# Designing a nanobody against the flagellar protein FliS

The target is FliS from Planctomycetota: MEPLKQYQRRKFDSGLTRIEILLKLYDRLIGDLEMCRDAQREKNDSLLVKHQLDTHKAMTAILSGLRPEENEIAFNIARLLHFIMQKIDQDDYEPAIKIANSIQSGFRQIADQAIEMEHNGEIEPLPMTDSYESVG

The starting nanobody, numbered sequentially along its chain: DVQLQESGGGLVQAGGSLRLSCAASGSISSLFEVGWWRQAPGKEREFVARILSGGSTLLADSVKGRFTISIDSAENTLALQMNRLKPEDTAVYYCFAVKNNFYWGQGTQVTVSS

The two are predicted to dock like this:
């Protein structure tokens, strides 16, 4: 069973803007992982190290917003992120990319469903959200 | 913030050895990545070696077989053992670390005379 379907249900009430922020963070993570993989394949050591910094920053941003002790879905996502971190620590980027894409796909389905419900008048549009940039 | 301090640089004849050390202000084992870059006069900074927190090491092709990178957890230091030094290894050597940002030491001069 995909843990993201259960996470999707519980996060519906959290608002669309949080999901959009998460999707953006996963876009960054996936892109950085792909750049690490490509730099490794090209044997460009300096570029690999640069992209590893970006990857670590993206992972840190995602992990800082997660509370795995609060529910089983957040716990399962935390386990997947830990696995991604282990693969990064081993310079093994393909499995990390695959898992990151799976997590993002689940969040995108949540965002699409919330947008559809908002357009149909099933929920009110979310209020304007002010947030400080947390990914550096 | 991570503060890094290099030591062990100096003048050495070609074929000789030096051991560089880098002390970190926090636990070095908690850093995602630690390693060394170098910059020769008039050239861009270039990668030398690094260790990831999971233990995976990477050395530049120009130093493989001659340099060894290691962490001494008890002393909380990163080391670079440099053997069979060549005049081309002459540079300022910088310790670097990755945590929430990219951190650099001040550098230590290594000069290899022919």
């Amino acid at each position: 069973m995909e843990p993201l379907k259960q996470y999707q249900r519980r996060k519906f009430d959290s608002g669309l803007t949080r999901i959009e922020i998460l999707l953006k963070l996963y876009d960054r993570l996936i892109g950085d992982l792909e750049m690490c993989r490509d730099a490794q394949r090209e044997k460009n050591d300096s570029l690999l190290v640069k992209h590893q910094l970006d990857t670590h920053k993206a992972m840190t941003a995602i992990l800082s917003g997660l509370r795995p002790e609060e529910n089983e879905i957040a716990f399962n996502i935390a386990r997947l992120l830990h696995f991604i971190m282990q693969k990064i620590d081993q310079d093994d980027y393909e499995p990390a990319i695959k898992i990151a894409n799976s997590i993002q796909s689940g969040f995108r389905q949540i965002a699409d469903q919330a947008i559809e419900m908002e357009h149909n008048g099933e929920i009110e549009p979310l209020p304007m959200t002010d947030s400080y940039e947390s990914v550096g | 913030d991570v503060q890094l301090q290099e030591s062990g640089g100096g003048l050495v004849q070609a074929g000789g050895s030096l051991r560089l050390s880098c002390a970190a202000s926090g636990s070095i084992s908690s850093l995602f990545e630690v390693g060394w870059w170098r910059q020769a006069p008039g050239k861009e900074r270039e990668f030398v070696a690094r260790i990831l927190s999971g233990g995976s090491t990477l050395l530049a092709d120009s130093v493989k077989g001659r340099f060894t990178i290691s962490i001494d957890s008890a002393e909380n230091t990163l080391a670079l053992q440099m053997n069979r030094l060549k005049p081309e290894d002459t540079a300022v050597y910088y310790c670097f670390a990755v945590k929430n940002n990219f951190y650099w030491g001040q550098g230590t001069q290594v000069t290899v005379s022919s």

Every structure and every effect on binding described here is computed rather than measured.

## 1. What does Leu52→His do?

This CDR2 mutation is predicted to diminish binding sharply. In the starting design, our first reference, Leu52 rests against the target's Asp89. With histidine, no reliable binding pose emerges, perhaps because a flat, polar ring fits poorly in leucine's place.

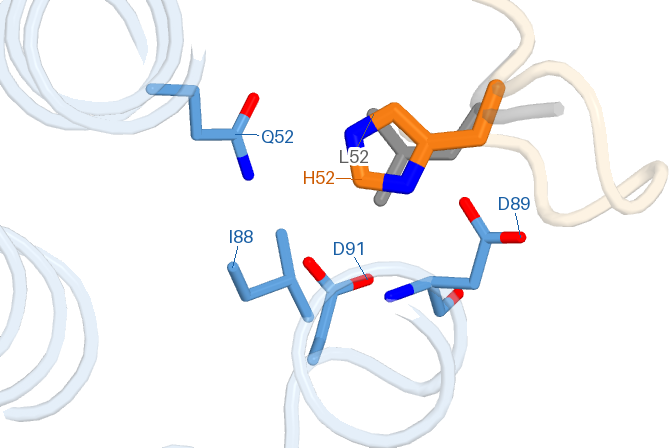
Leu52→His near target Gln52, Ile88, Asp89 and Asp91, with the old side chain gray, the new one orange and target residues blue. The close-ups each come from a single predicted structure, whose polar contacts are dashed; the discussion ignores those that don't recur across predictions.

## 2. How does Arg50→Lys/Leu52→Arg/Ser56→Ala fare?

Predicted binding falls steeply. In the reference, these CDR2 residues meet an acidic patch on the target: Arg50 forms a salt bridge with Asp91, Leu52 touches Asp89, and Ser56 contacts Gln90 and hydrogen-bonds to Asp91. Extra positive charge might suit that patch, but alanine lacks serine's hydroxyl and lysine has less reach than arginine. The variant cannot be placed with confidence, and no single mutation can be blamed.

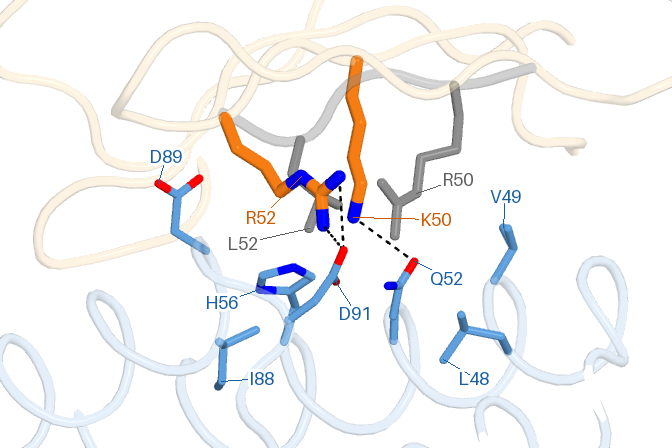
Leu52→Arg and Arg50→Lys, with target residues including Gln52, Asp89 and Asp91.

## 3. What follows from Phe32→Leu?

Binding is predicted to diminish greatly. Phe32, in CDR1, lies against the target's Gln52, His56 and Ile88. Leucine is also hydrophobic, yet the pose becomes uncertain, suggesting that the ring's size or flat face matters.

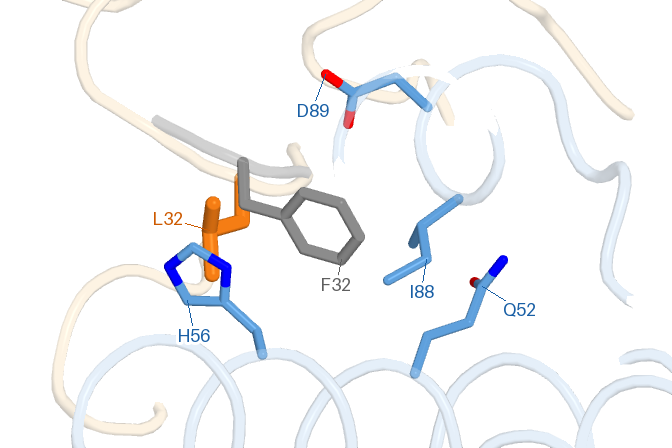
Phe32→Leu laid onto the earlier pose, beside target Gln52, His56, Ile88 and Asp89.

## 4. What about Asn101→Phe?

The prediction is a large loss of binding. Asn101, in CDR3, only grazes the target's Leu53. Phenylalanine could in principle pack there, but no dependable pose results. So slight an original contact does little to explain the loss.

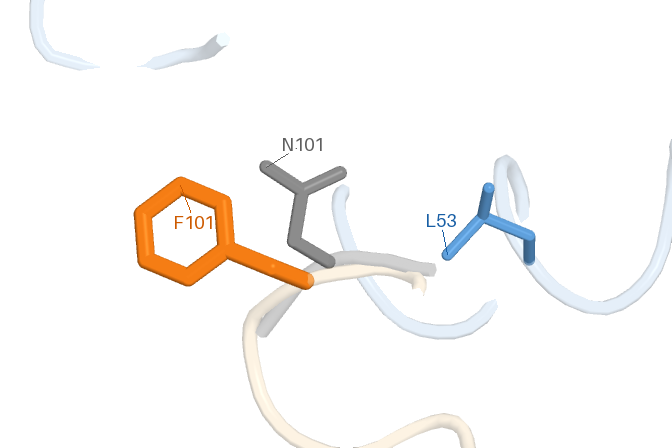
Asn101→Phe laid onto the earlier pose, beside target Leu53.

## 5. What happens with Thr57→Ile?

It is predicted to boost binding, and the variant becomes the reference. Neither residue at this CDR2 position touches the target consistently, so contacts do not explain the gain. An effect on the nanobody's own shape is possible.

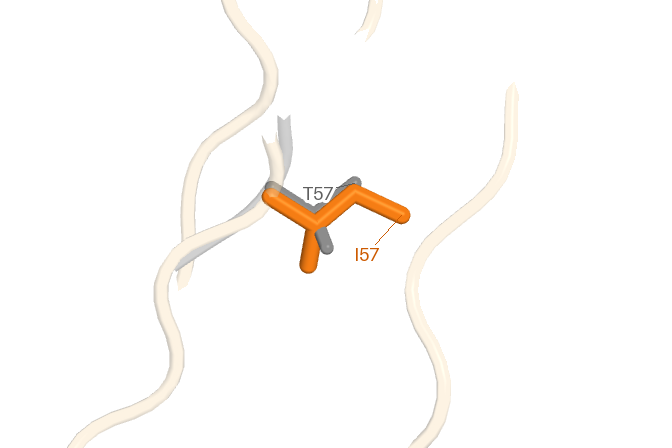
Thr57→Ile, with no target residue close enough to be drawn.

## 6. Where does Phe102→Asp lead?

It is predicted to diminish binding severely. Phe102, in CDR3, covers Val49 and Leu53 on a target helix. Aspartate puts a small, charged group in place of that hydrophobic cover, which may be why no convincing pose remains.

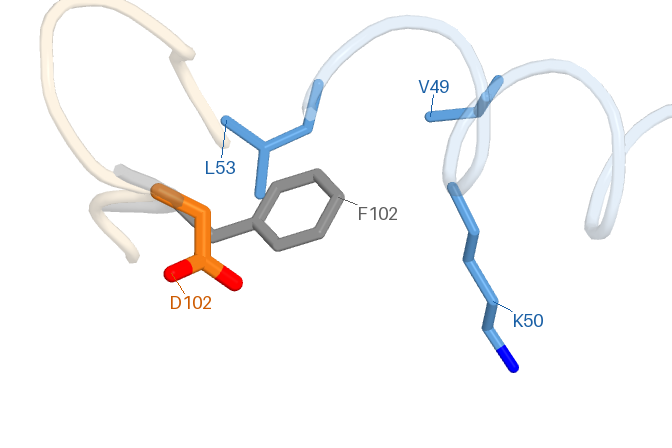
Phe102→Asp laid onto the earlier pose, beside target Val49, Lys50 and Leu53.

## 7. What comes of Leu52→Phe/Gly54→Ala/Phe102→Trp?

Predicted binding drops far below the reference, with no trustworthy pose. Leu52 and, marginally, Gly54 had met the target's Asp89, while Phe102 lay on its Val49 and Leu53. All three replacements are larger, so crowding is plausible, though we cannot say where.

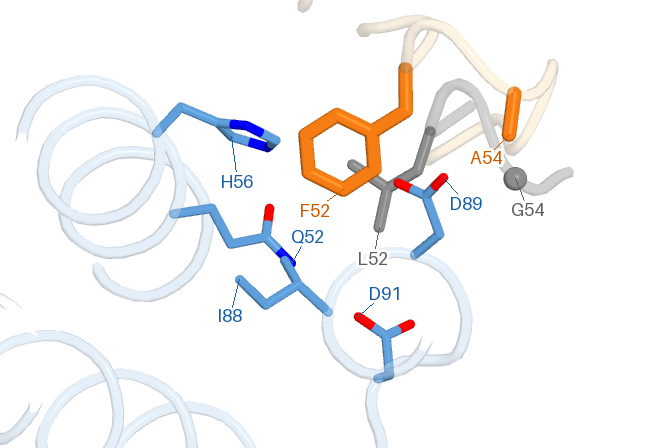
Leu52→Phe and Gly54→Ala, with target residues including Ile88, Asp89 and Asp91.

## 8. How does Leu52→His/Leu59→Arg/Phe96→Trp compare?

This set is predicted to diminish binding heavily. In the reference, Leu52 meets the target's Asp89, Leu59 in CDR2 brushes its Asp45, and Phe96 in CDR3 packs against its Val49. The variant's pose is unresolved. Leu52→His was damaging alone, so we learn little about the other two mutations.

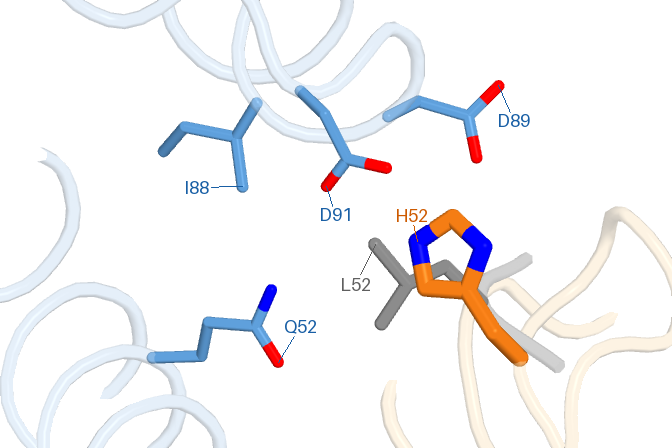
Leu52→His beside target Gln52, Ile88, Asp89 and Asp91.

## 9. What is the effect of Phe32→Thr/Leu52→Ile/Phe102→Trp?

A large decline in binding is predicted, again without a credible pose. Threonine removes the ring that met the target's Gln52, His56 and Ile88. Isoleucine shifts a branch point beside its Asp89, and tryptophan adds bulk over its Val49 and Leu53. Any of these could disturb the fit.

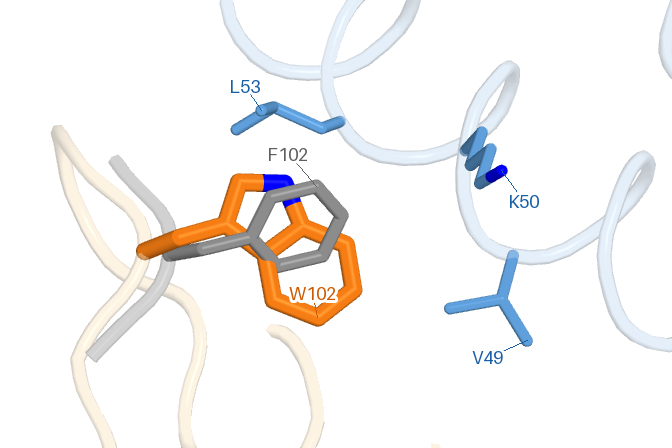
Phe102→Trp laid onto the earlier pose, beside target Val49, Lys50 and Leu53.

## 10. What do we get from Glu33→Met/Lys99→Ser/Phe102→Asp?

Together they are predicted to boost binding, giving a new reference. In CDR1, Glu33 scarcely reached the target's Val49 and Gln52, whereas Met33 packs against Val49 and Leu53. Asp102 leaves that hydrophobic pair and forms a salt bridge with the target's Lys57. Ser99, in CDR3, keeps the backbone hydrogen bond that Lys99 made to the target's His56.

Elsewhere, the nanobody's Gly54 and Ser56 gain contacts with Asp89, while its Phe32, Trp37 and Phe47 lose some packing and its Asp61 comes near the like-charged target Asp45.

Recall that Phe102→Asp alone was very costly. Methionine may now supply the hydrophobic cover, freeing position 102 to carry a charge, although no variant separates its role from that of Ser99.

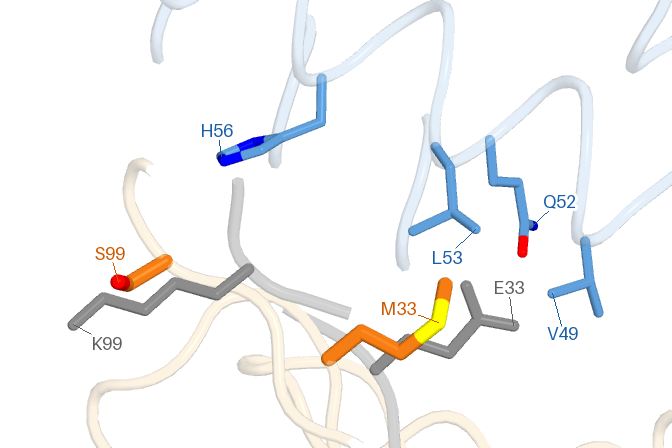
Glu33→Met and Lys99→Ser beside target Val49, Gln52, Leu53 and His56.

## 11. What does Leu31→Phe/Val98→Gly/Asn101→Asp bring?

The combination is predicted to boost binding and becomes the reference. Positions 31 in CDR1 and 101 in CDR3 have no lasting target contact before or after, and glycine gives up most of Val98's packing on the target's Leu53.

The gains lie elsewhere: the nanobody's Phe32 reaches Leu53, Phe47 regains the target's Asp45, and the Ser56 backbone bonds to its Asp89. The Lys64 salt bridge to Asp45 and the Ser99 bond to His56 disappear. The nanobody may be settling differently, but no one mutation can take the credit.

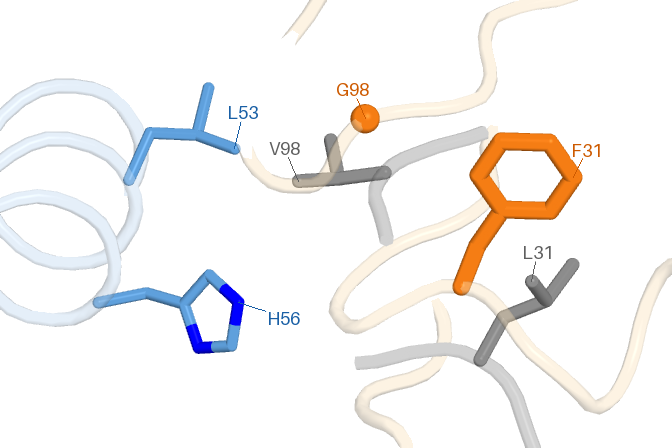
Val98→Gly and Leu31→Phe, with target Leu53 and His56.

## 12. How does Phe32→Leu/Arg50→Trp/Ser99→Thr turn out?

Binding is predicted to diminish drastically, and the pose is no longer reliable. In the reference, Phe32 spans the target's Gln52, Leu53 and His56, Arg50 hydrogen-bonds to Gln52, and Ser99 skims His56 and Lys57. Phe32→Leu was harmful in the starting design and may be again, though swapping arginine for a bulky, uncharged ring could also contribute.

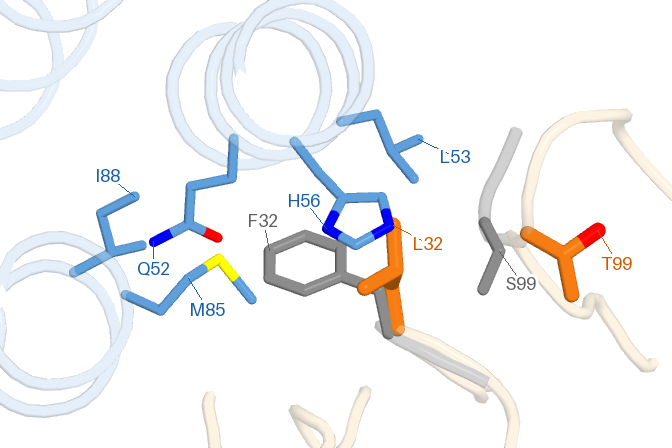
Phe32→Leu and Ser99→Thr laid onto the earlier pose, with target residues including Gln52, Leu53 and His56.

## 13. What does Ser53→Val do?

It is predicted to leave binding essentially unchanged, so the reference stands. Ser53, in CDR2, hydrogen-bonded to the target's Asp89 at the start but now only brushes it and Met85. Valine also just grazes Asp89, so there is probably little to lose or gain.

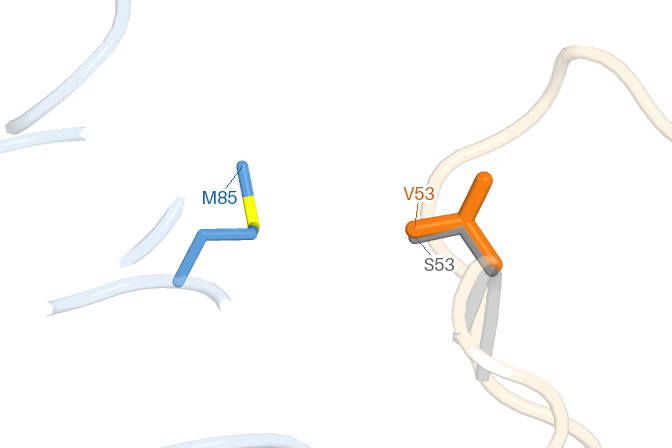
Ser53→Val beside target Met85.

## 14. And Met33→Ser/Leu52→Ser/Leu58→Lys?

This variant is predicted to diminish binding. Ser52, replacing a leucine now only in light contact, hydrogen-bonds to the target's Asp89. Lys58, in CDR2, trades packing on the target's Asp45 for a salt bridge with Asp91, and framework residues Trp37 and Phe47 gain contacts.

However, Ser33 loses nearly all of methionine's packing on Val49 and Leu53, and the backbones of the nanobody's Gly54, Gly55 and Ser56 all release Asp89. These losses appear to outweigh the new bonds.

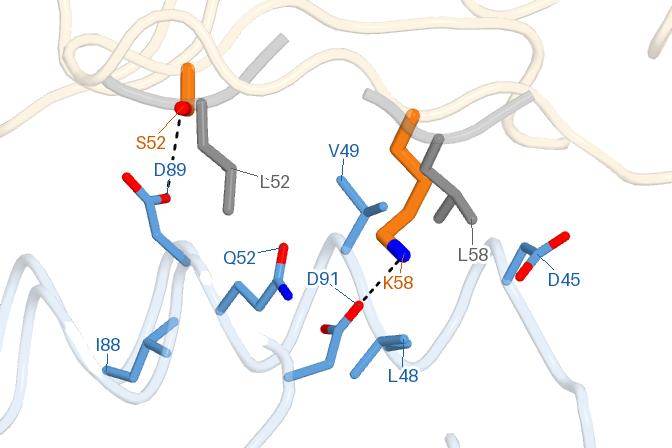
Leu58→Lys and Leu52→Ser, with target residues including Asp45, Asp89 and Asp91.

## 15. What results from Ser56→Arg?

Predicted binding diminishes. Arginine reaches the target's Gln90, forms a salt bridge with Asp91 and keeps a hydrogen bond to the backbone of Asp89, while the nanobody's Arg50 gains packing on Val49. Yet position 56 stops packing against Asp89, and both its backbone and that of Gly55 lose their bonds to it. The loop's close grip seems worth more than the added charge pair.

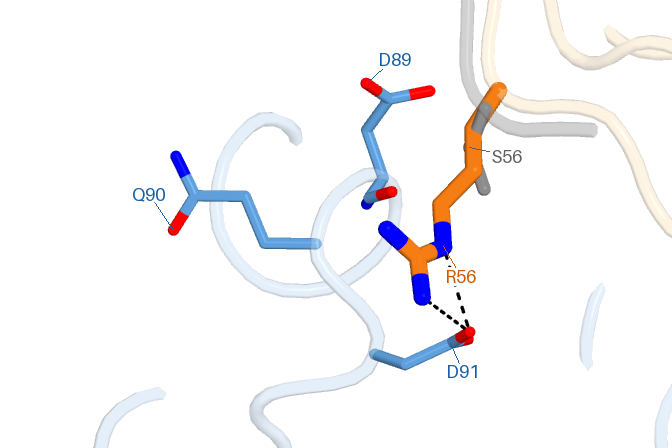
Ser56→Arg beside target Asp89, Gln90 and Asp91.

## 16. How does Phe32→Thr/Ser56→Gln/Asn100→His perform?

It is predicted to diminish binding greatly. Thr32 keeps the target's Leu53 and His56 but loses Gln52. Gln56 hardly reaches the target's Asp89, and Gly55 loses its bond there too. In CDR3, Asn100 packed against and hydrogen-bonded to the target's Thr60, whereas histidine merely skims Lys57. All three loops give up contacts, so the cost may be shared.

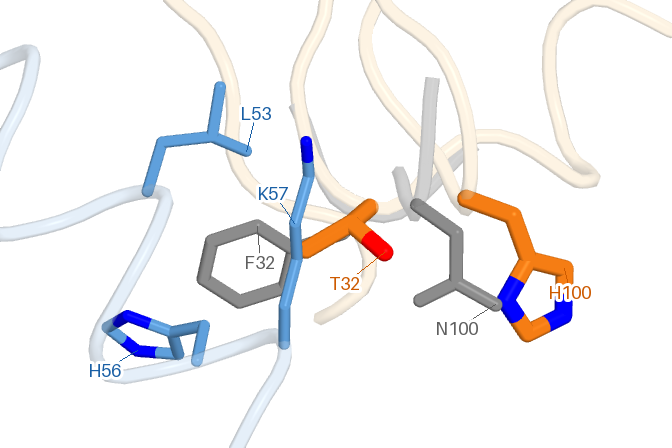
Phe32→Thr and Asn100→His, with the old binder laid onto the new pose beside target Leu53, His56 and Lys57.

## What does this target want?

The best design is variant 11, with a confidently modelled interface and far better predicted binding than the start. It carries Leu31→Phe/Glu33→Met/Thr57→Ile/Val98→Gly/Lys99→Ser/Asn101→Asp/Phe102→Asp.

Its sequence is: DVQLQESGGGLVQAGGSLRLSCAASGSISSFFMVGWWRQAPGKEREFVARILSGGSILLADSVKGRFTISIDSAENTLALQMNRLKPEDTAVYYCFAGSNDDYWGQGTQVTVSS

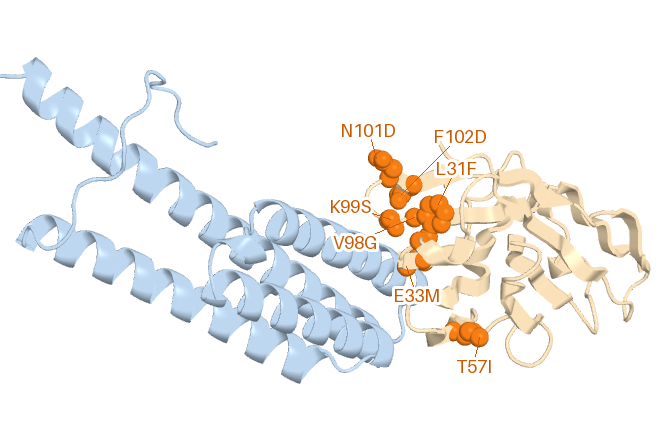
The final complex, with the target pale blue, the nanobody pale orange and the changed side chains as orange spheres.

The predictions favor hydrophobic cover over the target's Val49 and Leu53, supplied by the nanobody's Met33, Trp37, Phe47 and Phe96, with aromatic Phe32 spanning Gln52, Leu53 and His56. At the target's Asp89, they favor a compact Gly54–Gly55–Ser56 turn that bonds through its backbone. The nanobody's polar side chains complete the interface: Arg50 meets Gln52, Asn100 meets Thr60, and Asp102 meets Lys57.

They argue against shrinking the nanobody's Phe32, lengthening Ser56, or putting aspartate at 102 without other cover for the hydrophobic patch. Leu52 is best kept, since every variant replacing it fared worse, though only histidine was tested alone. New salt bridges to the target's Asp91 brought no predicted gain when they came with a looser hold on Asp89.